How can a small protein grip a surface that is partly oily and partly positively charged? Nonpolar groups need a close fit away from water, while arginines can pair with acids, and a binder has to reconcile both kinds of chemistry. The target here is a DUF559 domain-containing protein from Pseudomonadota, and the design is a 65-residue minibinder. All structures and outcomes are computed predictions, and no affinity has been measured.

The target sequence is MRGPKPKTTARARSLRQSDNDAEDRLWNELRDRRLNGNKFVRQLPIGPYFADFARRELRLVVEIDGSQHAESRRDGIRDVFMTGDGWSVVRFWNVDVLRALPSVLDTILAICDGRLTARVEVADLRFFPAASD

The starting binder is MKLSEKEIEEIIEAFYEKYGKYLKGKPLEVIGALLVMFVYKNYPEKKFTEDDIDILFDKYLEKYQ

Backbone model:
């Protein structure tokens, strides 16, 4: 019997590949100033964290959350730390990046252009502006 | 880096000594974020990872919450 192999690995690999695909899709749009001349970098270290993407001049962090991602204490601590350190944070689900990329880019542009400045917490978008003080 | 139990205890005691009374009743995310800022300000050479922060924070909560 060719029994099931250690197959939690296969499901984990499939989920990680989907997350990697979303990250690569968004990076392809952000790299080389492709999004209205805005300069983004990948994997920027901020304290103990690595931001998926960041625009240093605006102090904006863009994060892609995986499909198994639930609210976690780590995310709460990370978001409060980053906003307290002067970073604004916007989070998108990986499926929204894959399925609605133009909308994701429009949101990022709205933030970059100063058209979206207030905290937002809805199902497909979480934006936490930097703490002013 | 791997933190010893002694290092963990020293760090969380120093953090509590400085902030403990102000942090009573605060949201966990606020306490955790302040712990991150505290260790990065006071122990910059240790380069704490996110896992290190989890260990420190769990020990803080166990002892002081």
């Amino acid at each position: 019997m060719r029994g099931p192999k250690p197959k939690t690995t296969a499901r984990a690999r499939s989920l990680r590949q989907s997350d990697n695909d979303a990250e690569d899709r968004l990076w392809n749009e952000l790299r080389d100033r492709r999004l209205n001349g805005n300069k983004f970098v990948r994997q920027l270290p901020i304290g103990p964290y690595f931001a998926d993407f960041a625009r240093r001049e605006l102090r904006l962090v863009v994060e892609i959350d995986g499909s198994q991602h639930a609210e976690s204490r780590r995310d709460g601590i990370r978001d409060v730390f980053m906003t307290g350190d002067g970073w604004s944070v916007v989070r998108f689900w990986n499926v929204d990046v894959l399925r609605a990329l133009p909308s994701v880019l429009d949101t990022i542009l709205a933030i970059c252009d100063g058209r979206l400045t207030a905290r937002v917490e809805v199902a497909d978008l979480r934006f936490f502006p930097a703490a002013s003080d | 880096m791997k933190l010893s139990e002694k290092e963990i205890e020293e760090i969380i005691e120093a953090f509590y000594e400085k902030y403990g009374k102000y942090l009573k009743g605060k949201p966990l995310e606020v306490i955790g974020a302040l712990l991150v800022m505290f260790v990065y300000k006071n122990y910059p050479e240790k380069k704490f990872t996110e896992d290190d922060i989890d260990i420190l924070f769990d020990k803080y909560l166990e002892k002081y919450q």

On the target, the site comprises helical R73, R74, G76, I77, V80 and F81, strand residue Y49, and loop residues G47, P48 and S72. The binder faces it with helices 2 and 3. Each variant is made from the incumbent, the best design so far, and compared with it. Substitutions always refer to the binder.

How would you rate E29I with E50P: helpful, harmful or neutral? Very harmful, by prediction, with no reliable binding pose. In the starting binder, E29 on helix 2 rests on target G76, while E50 on helix 3 lies against target Y49 and forms a salt bridge with R74. Proline removes that charge and constrains the backbone, though the branched isoleucine may share the blame.

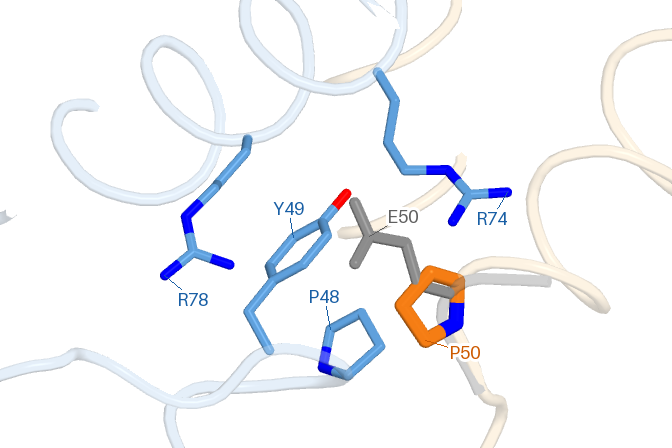
E50P is shown near target P48, Y49, R74 and R78, with the old side chain gray, the new one orange and target residues blue. In every panel, a dashed line is a polar contact in that particular model; some don't hold up in repeat predictions, and the text doesn't count them.

Is the variant A33G, D51E, F57Y, L61N a gain or a loss for binding? Seemingly a loss, in the model. Binder A33 sits against target V80 and F81, which glycine only grazes, and the longer E51 loses the salt bridge that D51 makes with target R74. Binder Y57 keeps phenylalanine's contacts with target R73 and I77, while N61 gives up a faint touch on R73. Binder E29 gains target V80, apparently too little compensation.

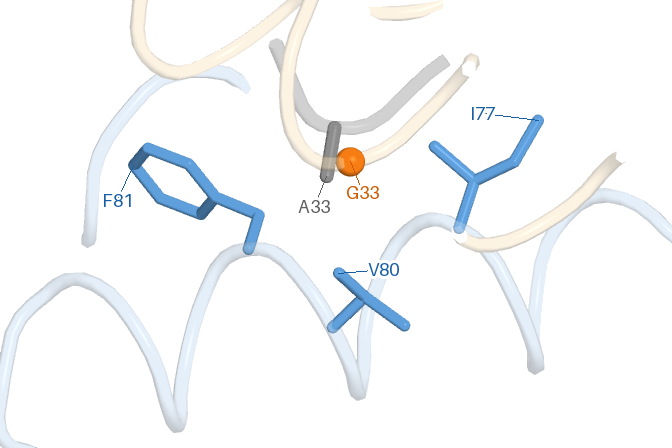
A33G is shown with target I77, V80 and F81.

True or false: V30I with F57L would boost affinity? True, predicted affinity goes up, and this becomes the incumbent. Binder I30 brushes target V80 just as valine does, and L57 on helix 3 makes lighter contact with target R73 and I77 than phenylalanine. Binder I53 loses target P48, but L28 now meets target R73 and D54 adds a salt bridge to it. Perhaps the smaller leucine lets that arginine reach new partners.

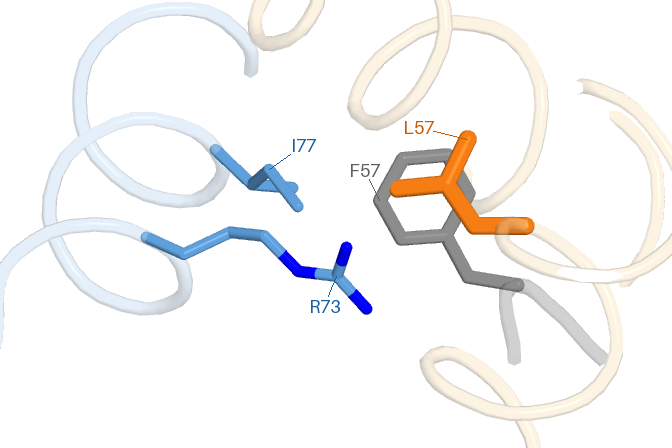
F57L is shown with target R73 and I77.

Imagine a binder differing from the incumbent only by E29A, I30V, A33R and Y40F. How would its affinity compare? It is predicted to be far lower, with no dependable pose. Arginine puts a long, charged chain where binder A33 meets the nonpolar target V80 and F81, a likely mismatch. The other substitutions trim side chains that touch target G76 and V80 (E29), skim V80 (I30), and cover G47 and P48 (Y40).

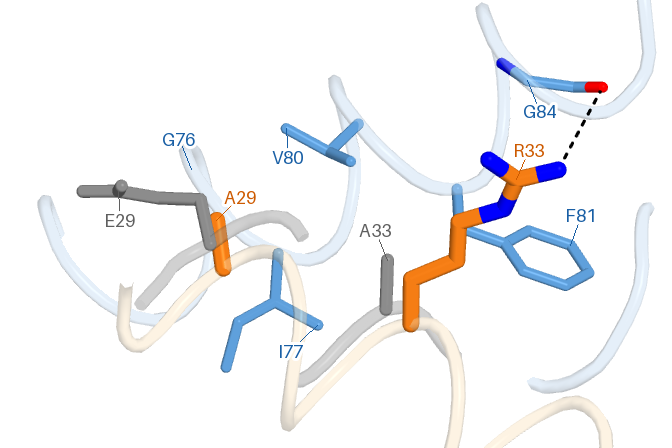
A33R and E29A are shown with target G76, I77, V80, F81 and G84.

In the model, does D54K with L57M tighten or loosen the complex? It loosens it greatly, leaving the pose uncertain. Binder D54 on helix 3 pairs with both target R73 and R74, so lysine probably turns attraction into repulsion. Methionine replaces a leucine that only skims target R73 and I77, and its own effect cannot be separated.

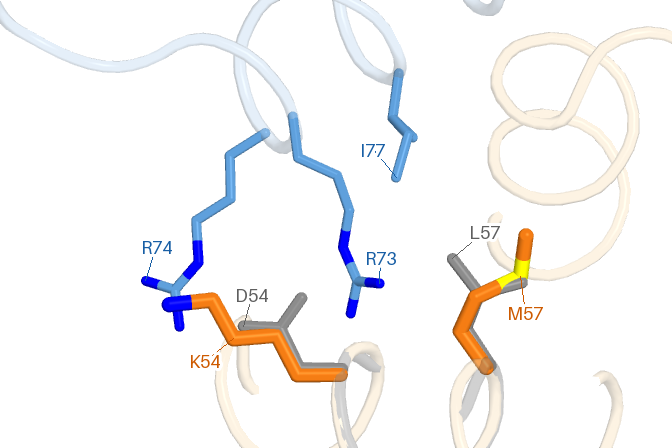
D54K and L57M are overlaid on the earlier pose, near target R73, R74 and I77.

Does A33V with D54E help, hurt or do neither? It is predicted to hurt badly, and no convincing complex emerges. Both substitutions preserve chemical character but add size. Valine may crowd the spot where binder A33 meets target V80 and F81, while glutamate may misplace the charge that D54 offers target R73 and R74.

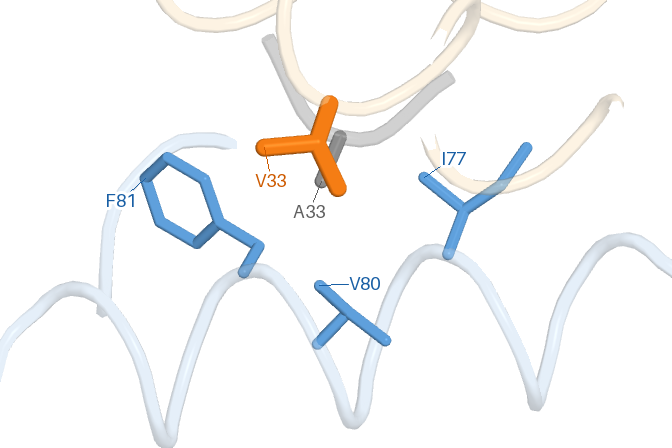
A33V is shown with target I77, V80 and F81.

Would you call G32I, V36M, D54W and L57I together a gain or a loss? A large computed loss, with no trustworthy pose. On helix 2, binder G32 just reaches target I77, and V36 nestles against target P48, Y49 and F81, so larger residues may not fit. Tryptophan also removes the charge that pairs D54 with the target arginines, while L57I reshapes a light contact with R73 and I77.

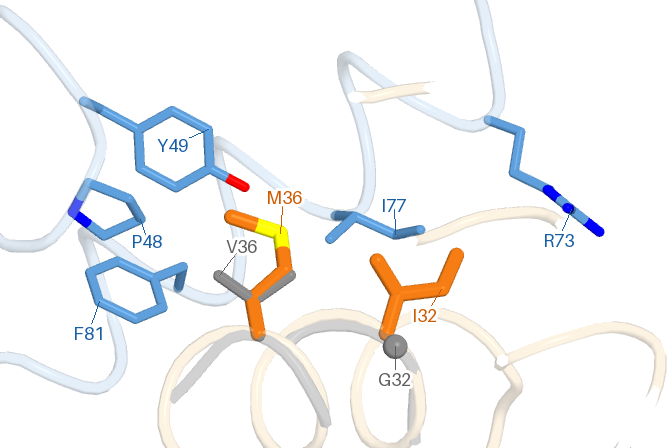
V36M and G32I are overlaid on the earlier pose, near target P48, Y49, R73, I77 and F81.

True or false: V36A with L57D would strengthen binding? False, predicted affinity falls sharply. Binder A36 keeps target F81 but loses P48 and Y49. The new D57 lies against target I77 and pairs with R73, but binder D54 loses its own bridge to R73. Elsewhere, binder E50 pairs with target R78, I53 regains P48 and D54 leans on R74. These additions apparently cannot offset thinner nonpolar packing and an acid beside an isoleucine.

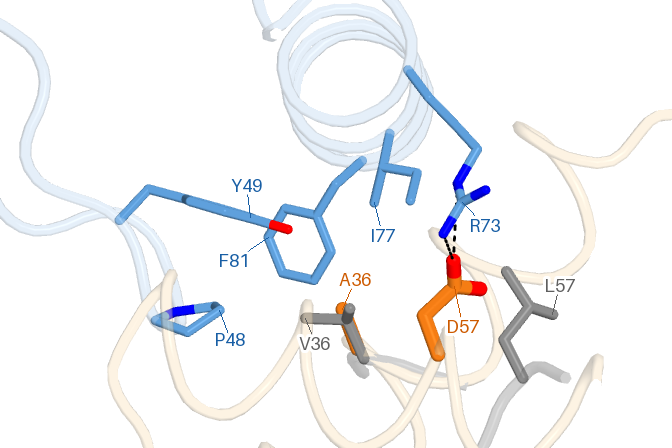
V36A and L57D are shown with target P48, Y49, R73, I77 and F81.

Suppose the incumbent takes on V36T and D58W. How would affinity compare? The expected affinity is much lower, and the model finds no firm pose. Threonine resembles binder V36 in shape but brings a hydroxyl to the largely nonpolar patch of target P48, Y49 and F81. Tryptophan removes the salt bridge between binder D58 and target R73. Either could be costly.

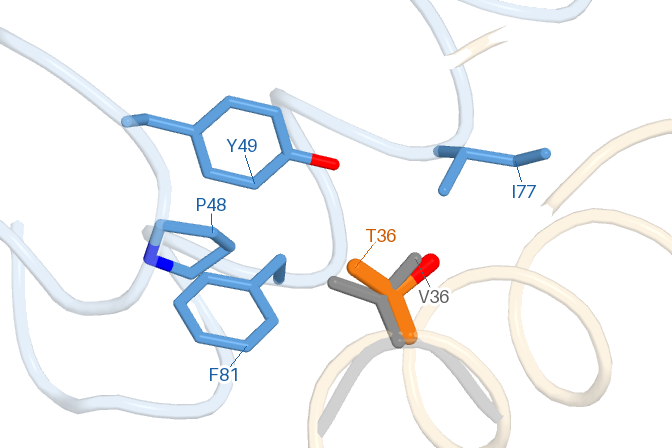
V36T is overlaid on the earlier pose, near target P48, Y49, I77 and F81.

Does K21D with N42E tighten or loosen the modelled complex? Neither, it is about unchanged, and the incumbent stays. Binder positions 21 on helix 1 and 42 on helix 2 make no lasting target contact before or after. Added negative charge seems to achieve little this far from the target arginines.

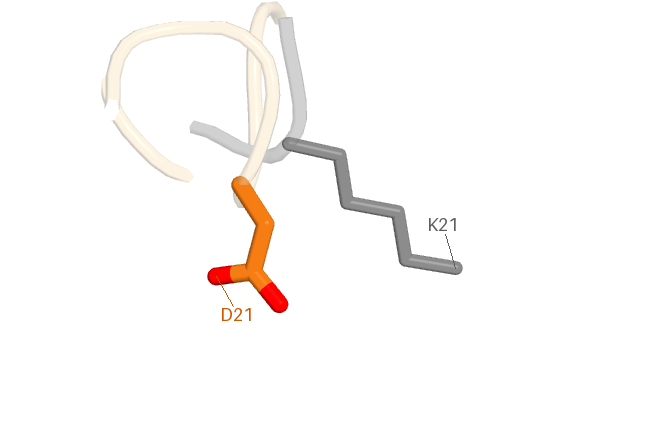
K21D is shown with the old binder overlaid on the new pose and no target residue close enough to draw.

How would you rate L28I, E29N, I30T and A33E together? They hurt severely in the prediction, which cannot place the binder reliably. These helix 2 substitutions alter binder contacts with target R73 (L28), G76 and V80 (E29), and V80 again, faintly (I30). Glutamate in place of A33 would press a charge against target V80 and F81, plausibly the greatest problem.

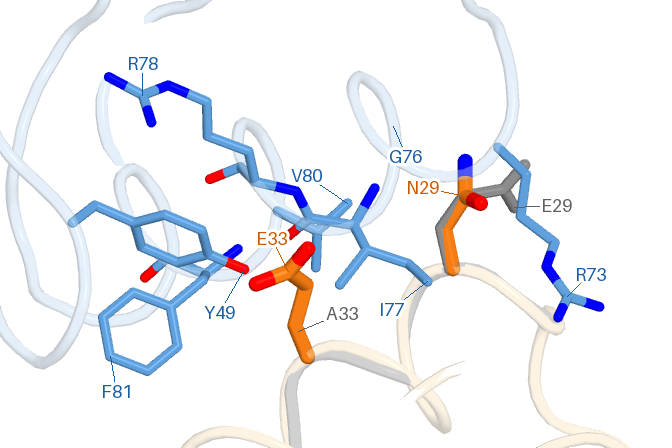
A33E and E29N are overlaid on the earlier pose, near target R73, G76, I77, V80 and F81.

Is G32V with D51H, in your view, a gain or a loss? Seemingly a heavy loss, with no settled pose in the model. Valine adds bulk where binder G32 passes close to target I77. Histidine, usually uncharged, is unlikely to replace the salt bridge from binder D51 to target R74.

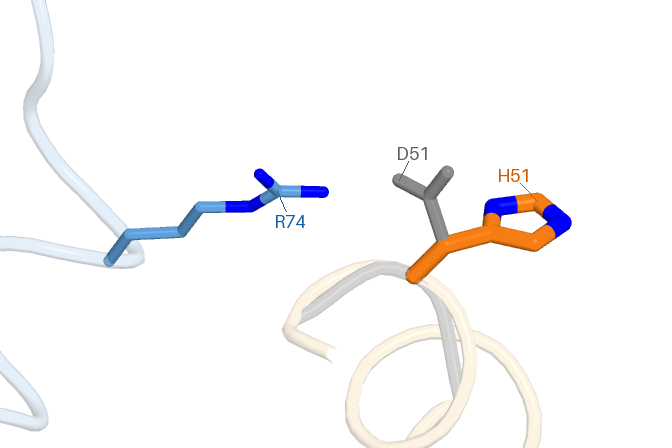
D51H is overlaid on the earlier pose, beside target R74.

True or false: A33V with Y40R would raise affinity? False, computed affinity goes down, and the binder docks differently. Binder position 33 leaves target V80 and F81 for L116. Position 40 leaves target G47 and P48, and its arginine lies against P102, S103 and D106, forming a salt bridge with the last. The move suggests that this pair suits the original site poorly.

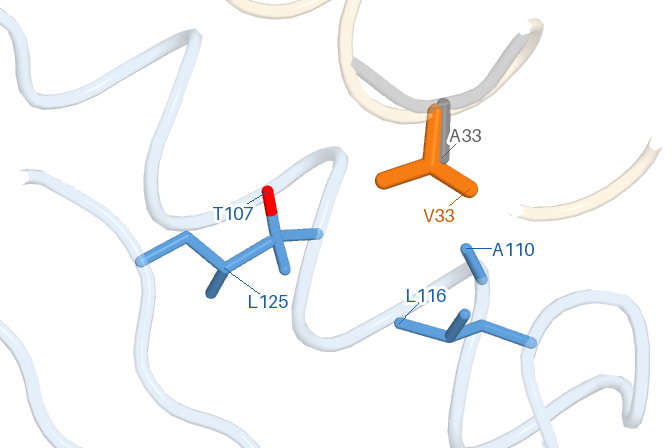
A33V is shown near target T107, A110, L116 and L125, with the old binder overlaid on the new pose.

Imagine the incumbent with only L28D and M37K changed. Where would its affinity stand? Higher, by prediction, and this variant takes over as incumbent. On helix 2, binder D28 gives up leucine's contact with target R73, while K37 lies against target F81 as methionine does, presumably through its hydrocarbon stem. The contacts do not explain the gain, although attraction between K37 and nearby target D85 is conceivable.

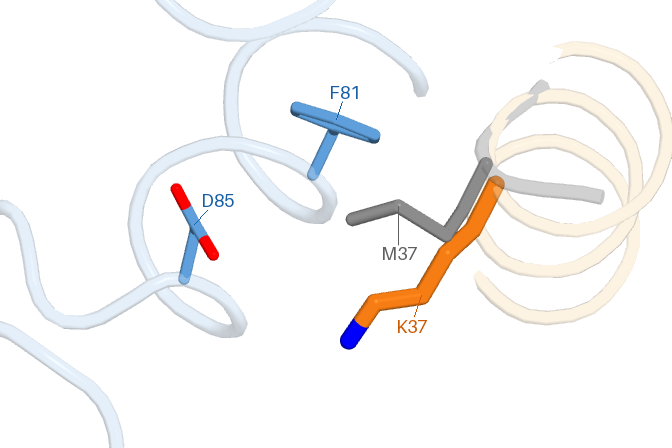
M37K is shown with target F81 and D85.

In the model, does D28K with D54E tighten or loosen the complex? It loosens it. Binder K28 grazes target I77, where aspartate has no steady partner. Binder E54 keeps the bridge to target R73 but only rests against R74, and target Y49 trades binder V36 for E50. The shorter aspartate seems better placed to serve both arginines, though the added positive charge may also cost something.

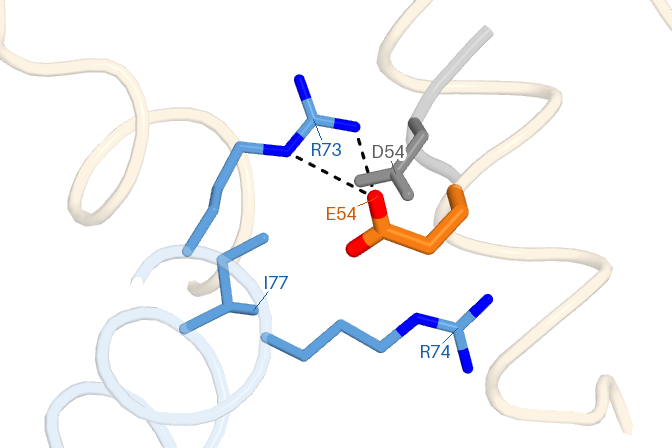
D54E is shown with target R73, R74 and I77.

Do E29K, V36T, E50Q and L57R help, hurt or leave binding alone? They are predicted to hurt greatly, leaving no credible pose. Binder E29 touches target G76 and I77, E50 touches R74, and L57 touches R73. Replacing all three makes the binder more positive near the target arginines, which probably repels them. Threonine again brings polarity to the contact of binder V36 with target P48, Y49 and F81.

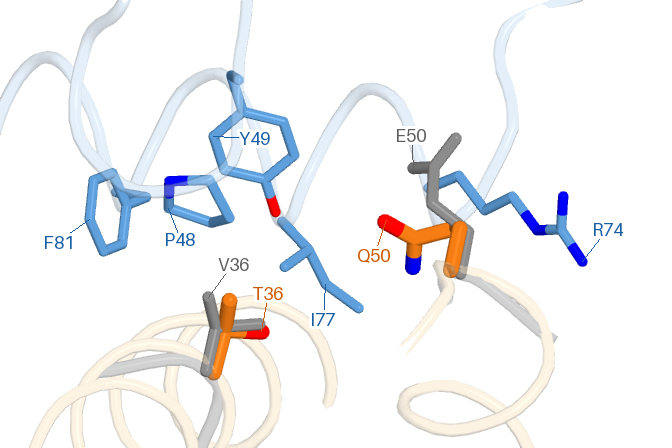
V36T and E50Q are overlaid on the earlier pose, near target P48, Y49, R74, I77 and F81.

Would you judge M1G, E13K, V39L and L56A a gain or a loss? A gain in the model, giving a new incumbent. These positions, at the binder's N terminus and in helices 1, 2 and 3 respectively, have no steady target contact before or after. Yet binder loop residue F48 now meets target P48, and D54 adds a backbone hydrogen bond with target R73 and packing against R74. The helices may settle differently, but no single substitution can be credited.

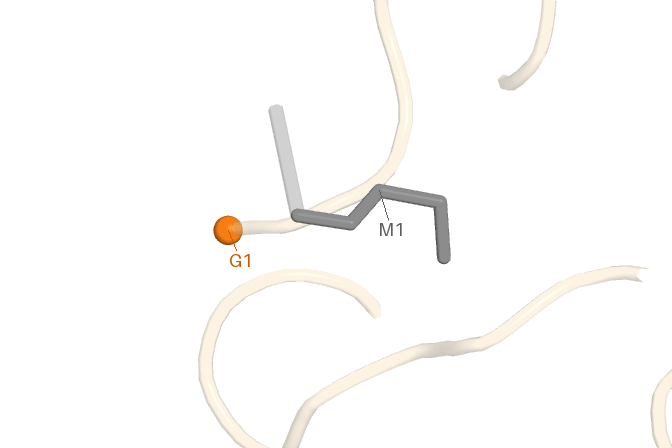
M1G is shown with the old binder overlaid on the new pose and no target residue close enough to draw.

True or false: E29K, A33F, D51E and D54N would boost affinity? False, predicted affinity drops steeply and the pose becomes unreliable. Lysine reverses the charge of binder E29 beside target G76 and I77, and phenylalanine probably overfills the space between position 33 and target V80 and F81. Glutamate lengthens binder D51, a partner of target R74, while asparagine removes the charge with which D54 holds both arginines.

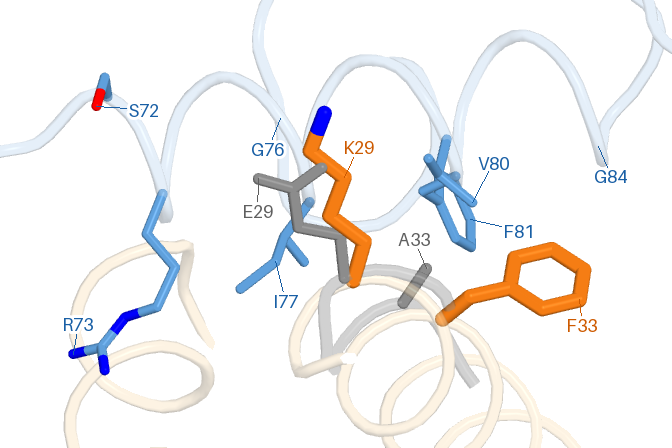
E29K and A33F are shown with target R73, G76, I77, V80 and F81.

The best design overall carries M1G, E13K, L28D, V30I, M37K, V39L, L56A and F57L. It is predicted to bind far better than the starting binder, through a confidently modelled interface.

Its sequence is GKLSEKEIEEIIKAFYEKYGKYLKGKPDEIIGALLVKFLYKNYPEKKFTEDDIDIALDKYLEKYQ

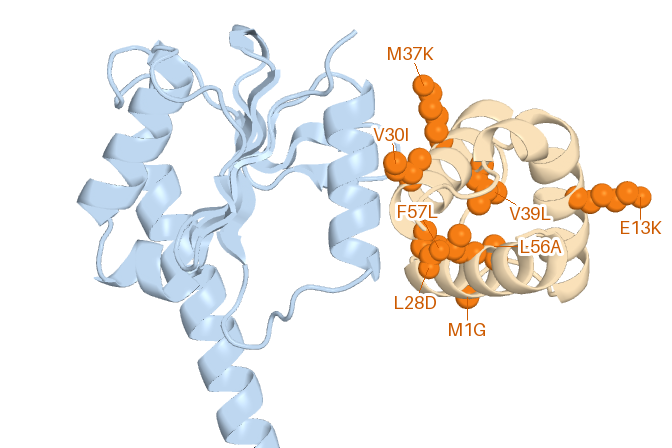
The final complex shows the target in pale blue, the binder in pale orange and the side chains that differ from the start as orange spheres.

What, then, does this target want from a binder? Because substitutions always come in groups, the lessons for single positions are inferences. On helix 2, the predictions favor a close nonpolar fit: a small alanine at binder position 33 against target V80 and F81, valine at 36 against P48, Y49 and F81, and glycine at 32 near I77. Binder Y40 and F48 cover target P48, E29 rests on G76 and I77, and position 37 can meet F81 with either methionine or lysine.

On helix 3, the predictions favor precisely placed acids: binder D54 for both target R73 and R74, D51 for R74 and D58 for R73, with E50 against R74 and leucine at 57 against R73. They disfavor bulk at binder positions 32 and 33, charge at 33, polarity or a change of size at 36, and lengthening, neutralizing or reversing the acids that face the target's arginines.